The site on this bacterial acylphosphatase posed a mixed chemical problem: leucine, isoleucine and tryptophan side chains lay among charged and polar groups, on helices and their neighbouring loops. An antibody Fv had to cover the greasy patches without leaving the polar groups buried and unpaired.

Target: MITRFRLHIQGKVQGVFYRKSAQIHALSLNLKGWVRNLPDGSVEAEIEGDPEACQAMIQWCRQGPPMAQIRDVAVEEIPVCGDTQFIVRK

Starting Fv: VH: EVQLQQSGPELVKPGASVKISCKASGYTFTEFKINWMKQSPEKSLEWIGEINTGSGSTTDNQKFKAKATLTVDKSSSTAYMQLKSLTSEDSAVYYCARHPGFYWGQGTSVTVSS VL: DIVLTQSPASLAVSLGQRATISCRASESVSIEDVNLLQWYQQKPGQPPKVLIYAGSYLRSGVPARFSGSGSGTDFSLNIHPVEEDDIAMYFCQQIIKKPTTFGGGTKLEIK

The two are predicted to dock like this:
Amino acid sequence: MITRFRLHIQGKVQGVFYRKSAQIHALSLNLKGWVRNLPDGSVEAEIEGDPEACQAMIQWCRQGPPMAQIRDVAVEEIPVCGDTQFIVRK
Amino acid sequence: EVQLQQSGPELVKPGASVKISCKASGYTFTEFKINWMKQSPEKSLEWIGEINTGSGSTTDNQKFKAKATLTVDKSSSTAYMQLKSLTSEDSAVYYCARHPGFYWGQGTSVTVSS
Amino acid sequence: DIVLTQSPASLAVSLGQRATISCRASESVSIEDVNLLQWYQQKPGQPPKVLIYAGSYLRSGVPARFSGSGSGTDFSLNIHPVEEDDIAMYFCQQIIKKPTTFGGGTKLEIK
């Protein structure tokens, strides 16, 4: 069984390599989906894969890369959509 | 529940071959790669290779390329590793694991004795 | 191939004290501040069990007395306080490059 989550990451999270680090970490967990910057300075992601790997990724997102300052990570389970990659979106 | 059930212990003579099975359950077999590891009696772990269970393509550790052949049977959700031309140096416990390593089979002991 | 050197090879620690296990890589196992290194526990007759992924993140269900730290080429696994259930072999593994490789292991005993 695989699961999918939408994440909304708030704080000092742009310009700190958050998206690239998230992509590397998600790939190491065999997760699919995407990550992007939003105009309001937050980061949005969708992650899909093994439930335990998804929880591991969510845990990472709450810490982020060293220069990030995470205020909040909102998590919502959403329907699986069958992504085959994990990409950085524009 | 994700489970990887391996075939039982093998006691074989030098020069023989064995085929170890790894039956997956609790998930969609073709969605995850299967990795194989060797653990020598002195407890060192070595990666043998991995197989893409959907395509059947493999990435092999060059050290084991002539020794081990990885295959899958999608219809039975089973990965296989065949070890050829066995010597005493091949005596070990062999594991399958689902990438990225959160789920391991119970191990298969192979003993090569003359 | 990336060589992982663990030290010590064996370690005897009193109950309640701290155990520290080192893993040194022959080249960096970090990309963009992501540490592609895992720690395993293995008890006799059992497969290895992941304790820590990405250098410092505990797998769900692993007690908080386990922790990982480090980056680049130098990593540590800490167990504090050590309990009887912690008697096991411990391995590091890099997953940055194939062939993925393991450290030689550290045996933890209670003194």

All structures and outcomes here were computed, and none was measured at the bench. Numbering is sequential along each chain; binder residues carry VH or VL, and unprefixed residues are the target's. Each mutant was built on the best design so far, the incumbent, and compared with it.

VH F32H replaced a CDR-H1 phenylalanine that rested against I2 and D50. Introduced into this binder, it was a large predicted setback. No reliable docked structure emerged, so I could only infer that the smaller, more polar imidazole was a poor substitute for a phenyl ring against isoleucine.

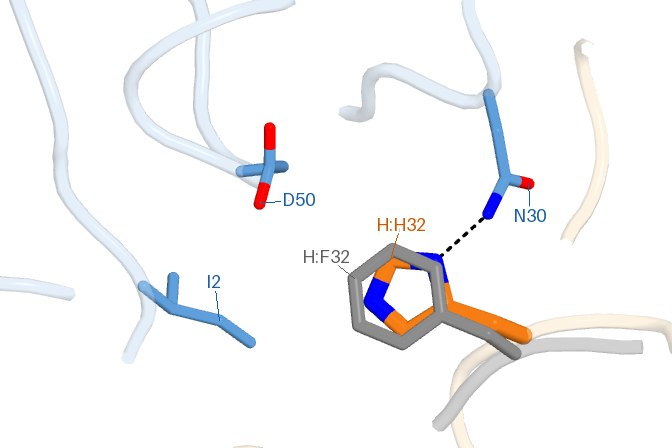
VH F32H with target I2, N30 and D50, the old side chain in gray, the new in orange and the target's residues in blue. The close-ups each come from a single predicted structure, whose polar contacts are dashed; the discussion ignores those that don't recur across predictions.

VL D33G removed a CDR-L1 aspartate that lay against P66. With it applied, predicted binding was maintained, and the incumbent stayed. Glycine only grazed the proline, suggesting that this contact contributed little.

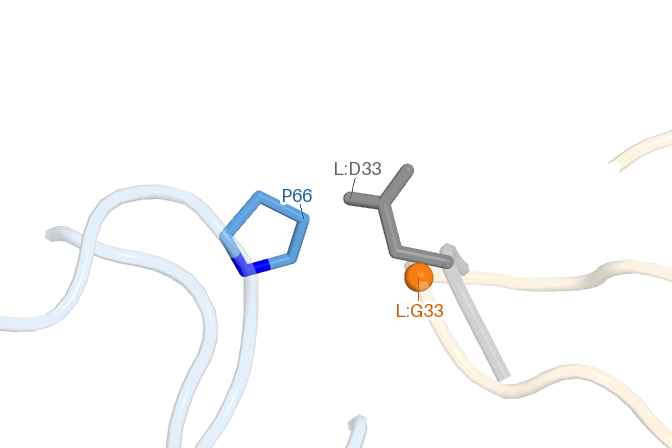
VL D33G with target P66.

VH P100Y put tyrosine in place of the CDR-H3 proline that sat on L29. Predicted affinity fell steeply, and the complex could not be modelled with confidence. The large ring may not have fitted, or the loop may have needed proline's constraint.

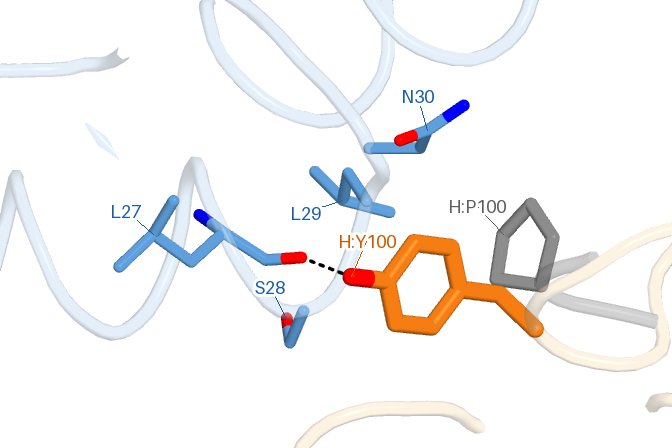
VH P100Y with target L27, S28, L29 and N30.

VH P100K tried a flexible, charged side chain at the same contact with L29. With it in place, the Fv was expected to bind far worse. Again the docking was uncertain. That such different residues both failed pointed to proline's compact, rigid ring as the useful feature.

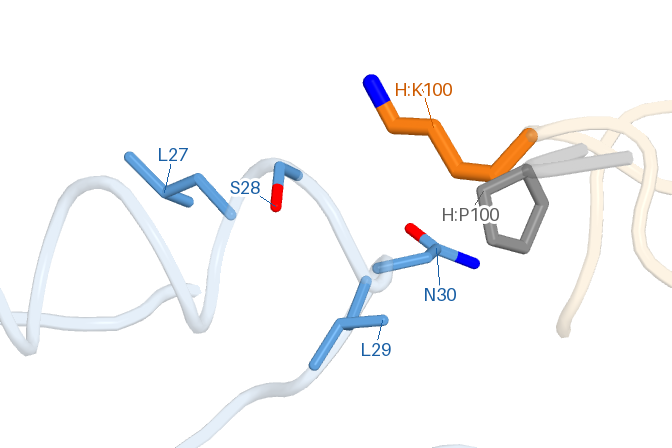
VH P100K with target L27, S28, L29 and N30.

VL E32A trimmed a CDR-L1 glutamate that touched K20 and I24 and made a backbone hydrogen bond with S21. This mutant was predicted to bind more avidly and became the incumbent. Alanine gave up I24 but kept K20 and the hydrogen bond. The glutamate had formed no salt bridge with the lysine, so it may have been paying to shed water and getting little back.

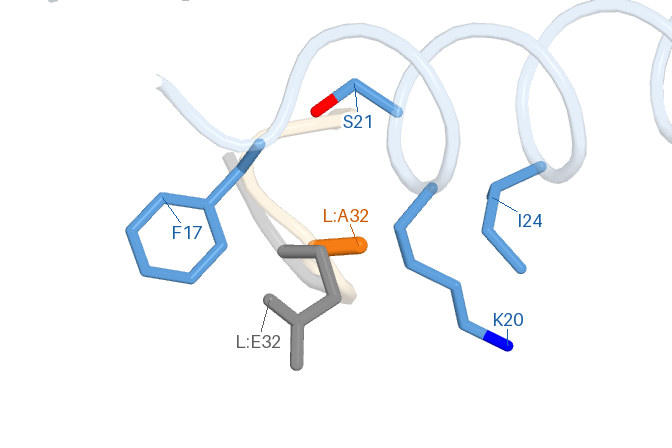
VL E32A with target F17, K20, S21 and I24.

VH H99F exchanged the CDR-H3 histidine lying against N30 for phenylalanine. The replacement was a computed improvement and was carried forward. The new ring still met N30, while VL Y57 picked up H25 elsewhere. A less polar ring is plausibly cheaper to bury, though the local contacts did not explain the gain.

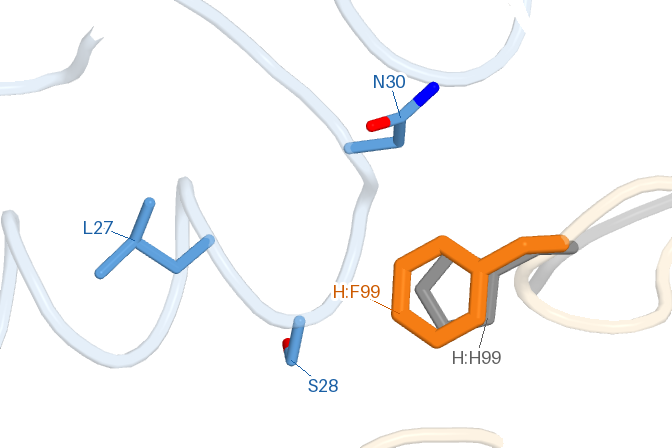
VH H99F with target L27, S28 and N30.

VL L36F enlarged a CDR-L1 leucine that leaned on I24. Modelled binding was sharply reduced. The ring kept I24 and reached S28, but the loop's other contacts shifted: VL A32 traded K20 and its hydrogen bond to S21 for F17, while VL D33 bonded to S21 and touched P65. The extra bulk probably pushed the loop out of a better seat.

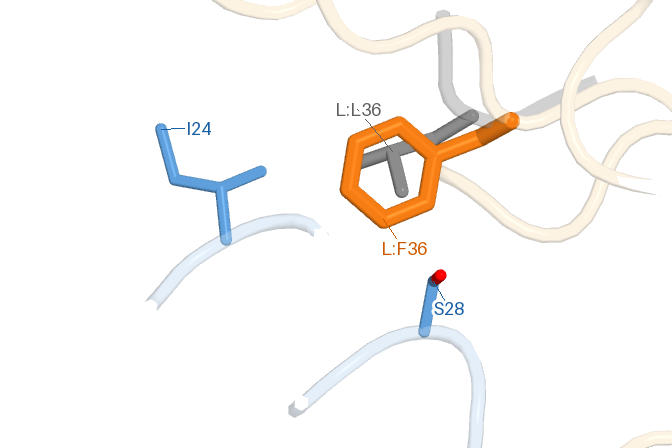
VL L36F with target I24 and S28.

VL I95T placed a smaller, hydroxyl-bearing residue where a CDR-L3 isoleucine met S28. Computed affinity dropped a long way, with no trustworthy binding geometry. Although threonine could in principle hydrogen-bond to serine, the nonpolar bulk of isoleucine seemed to matter more.

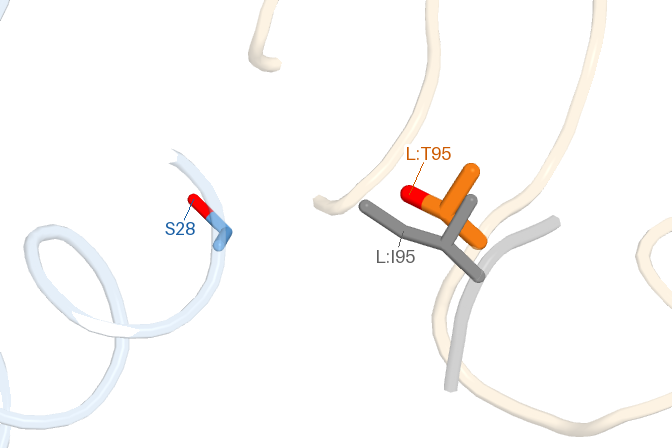
VL I95T with target S28.

VL A32G took the methyl group from the alanine that touched K20 and shared a backbone hydrogen bond with S21. The Fv was expected to bind about the same, and alanine was retained. Glycine made no persistent contact, but VL D33 gained P65 and a hydrogen bond to S21, and VL Y53 bonded to the backbone of A56. These may have compensated. The result also suggested that the earlier gain here came mainly from losing glutamate.

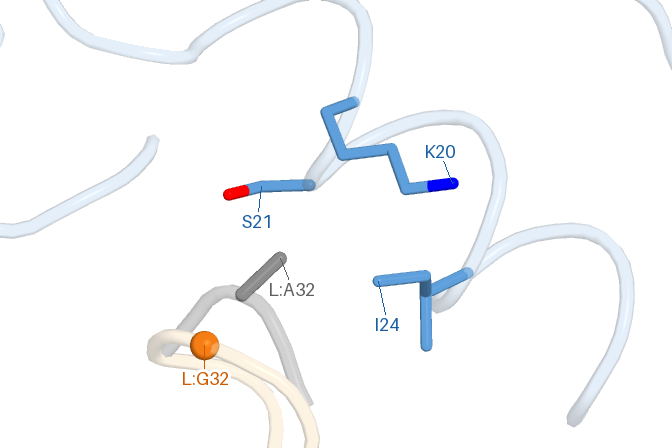
VL A32G with target K20, S21 and I24.

VH F102V shrank a CDR-H3 phenylalanine that, in the incumbent, lay against E52. The mutant was predicted to bind far less avidly and could not be placed securely on the target. A short, branched valine probably could not fill the space left by the ring.

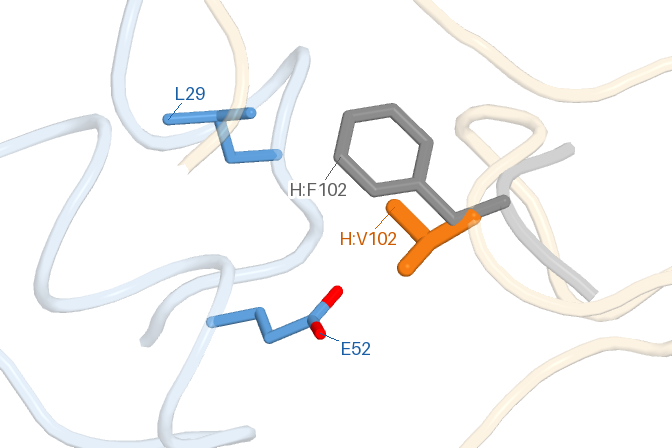
VH F102V with target L29 and E52.

VL L36Y offered tyrosine in place of the leucine on I24. It was a severe setback for predicted binding, and no dependable complex resulted. As with phenylalanine, an aromatic ring seemed too large or the wrong shape, and the hydroxyl provided no rescue.

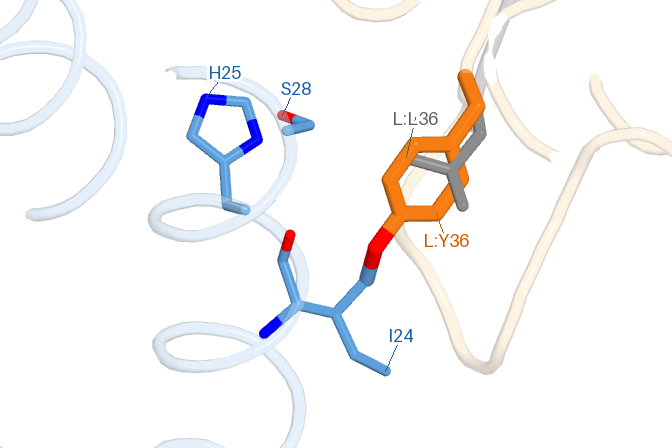
VL L36Y with target I24, H25 and S28.

VH R98K kept the positive charge of the CDR-H3 arginine that formed a salt bridge with D50. With it applied, computed binding was greatly reduced. Lysine still made the bridge. In the other chain, VL Y53 left L29 and gained hydrogen bonds to Q59 and the A56 backbone, while VL Y57 lost H25. The contacts did not clearly explain so large a loss; perhaps arginine's flat guanidinium fixed a geometry that lysine could not.

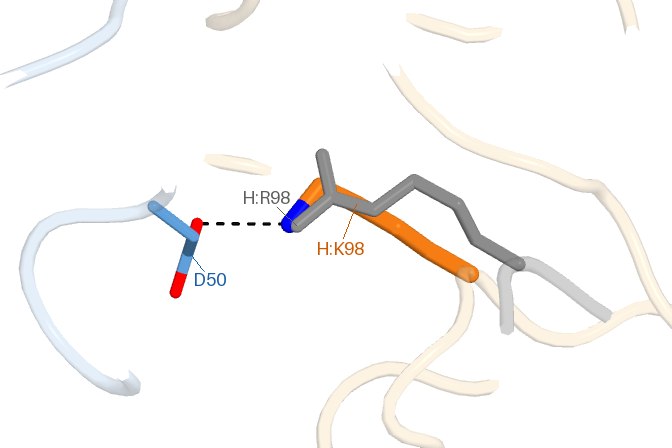
VH R98K with target D50.

VL Y57W enlarged a CDR-L2 tyrosine that touched H25, W60 and Q63 and hydrogen-bonded to Q63. Predicted affinity climbed, and this mutant became the incumbent. Tryptophan lay across Q59, W60 and Q63 without the hydrogen bond, and both it and VL Y53 were now out of contact with H25. The broader aromatic face presumably covered this stretch of helix well enough to outweigh those losses.

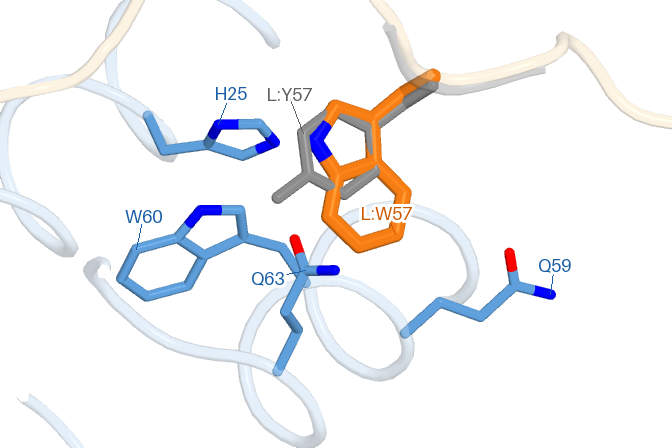
VL Y57W with target H25, Q59, W60 and Q63.

VL R59N substituted a short, neutral amide for the CDR-L2 arginine that lay along E52 and formed a salt bridge with it. The Fv was expected to bind much worse, and its placement became uncertain. Losing both the charge and the reach needed to pair with the glutamate was the likely cause.

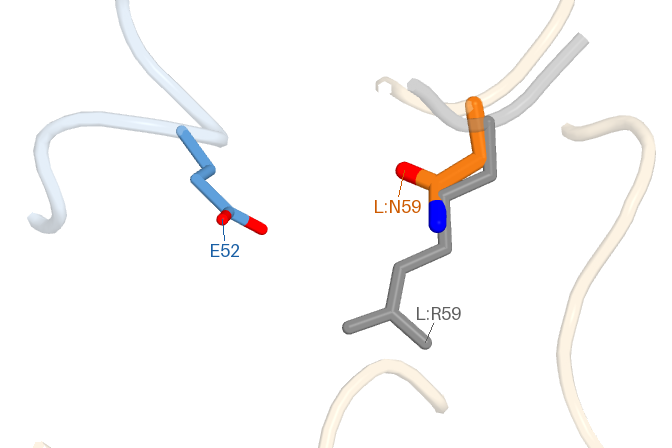
VL R59N with target E52.

VL L36F again replaced the leucine on I24, this time in a binder carrying VL W57. The mutant was predicted to bind far less avidly than the incumbent, and now gave no convincing complex. The change in CDR-L2 had apparently made no room for a ring here.

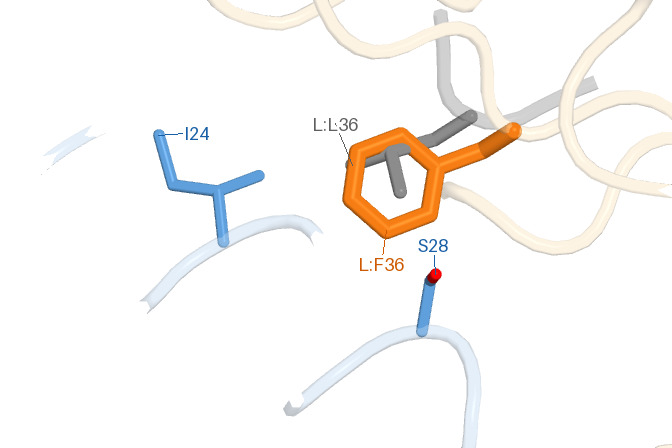
VL L36F with target I24 and S28.

VL S60M lengthened a CDR-L2 serine that only brushed E52. It was a neutral change for modelled binding and was not kept. Methionine made the same glancing contact, so the position probably lay too near the rim for added nonpolar surface to help.

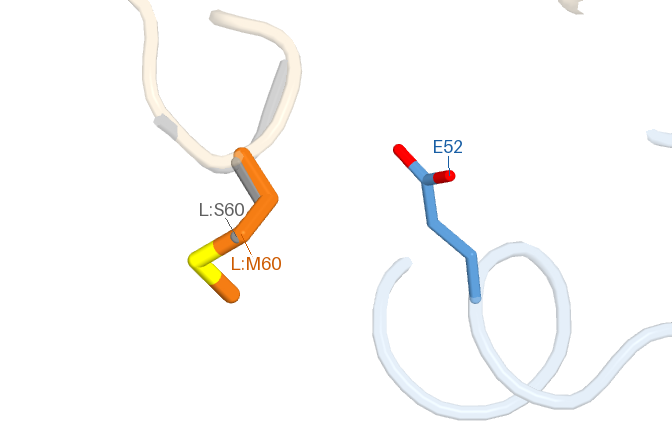
VL S60M with target E52.

VL I31L swapped the CDR-L1 isoleucine against I24 for its isomer. Predicted binding was maintained, and the incumbent stood. Leucine met I24 too, suggesting that this contact tolerated either branching pattern.

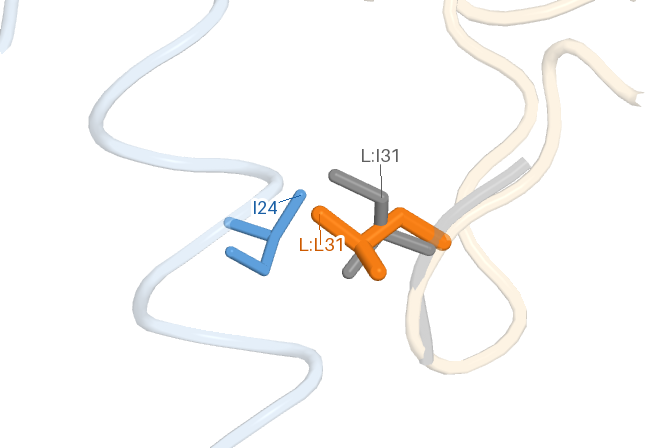
VL I31L with target I24.

The best design overall combined VL E32A + VH H99F + VL Y57W. It had a confidently modelled interface and was predicted to bind far better than the starting Fv.

Final Fv: VH: EVQLQQSGPELVKPGASVKISCKASGYTFTEFKINWMKQSPEKSLEWIGEINTGSGSTTDNQKFKAKATLTVDKSSSTAYMQLKSLTSEDSAVYYCARFPGFYWGQGTSVTVSS VL: DIVLTQSPASLAVSLGQRATISCRASESVSIADVNLLQWYQQKPGQPPKVLIYAGSWLRSGVPARFSGSGSGTDFSLNIHPVEEDDIAMYFCQQIIKKPTTFGGGTKLEIK

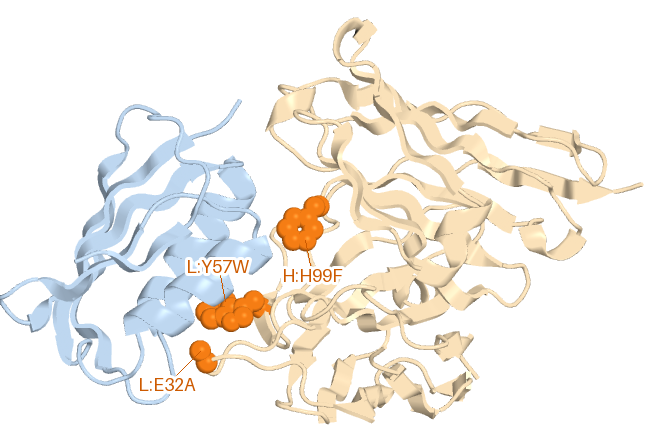
The whole final complex, with the target in pale blue, the binder in pale orange and the side chains that differ from the start as orange spheres.

For this target, the predictions favored an arginine for each acidic anchor, VH R98 at D50 and VL R59 at E52; at D50, charge alone was not enough. Around these they favored closely fitted nonpolar side chains: phenyl rings at VH F32 against I2 and D50, VH F99 against N30 and VH F102 against E52, with compact VH P100 on L29 and aliphatic VL I95 on S28. The helical surface of Q59, W60 and Q63 suited the broad ring of VL W57, even at the cost of a hydrogen bond.

Along the helix bearing K20, S21 and I24, they favored a small, uncharged residue at VL position 32 and leucine at VL position 36. VL positions 31, 33 and 60 tolerated the replacements tried, without gain. The predictions argued against an aromatic ring at VL position 36, a larger residue in place of VH P100, surrendering either arginine, and making the nonpolar contacts at VH F32, VH F102 or VL I95 smaller or more polar.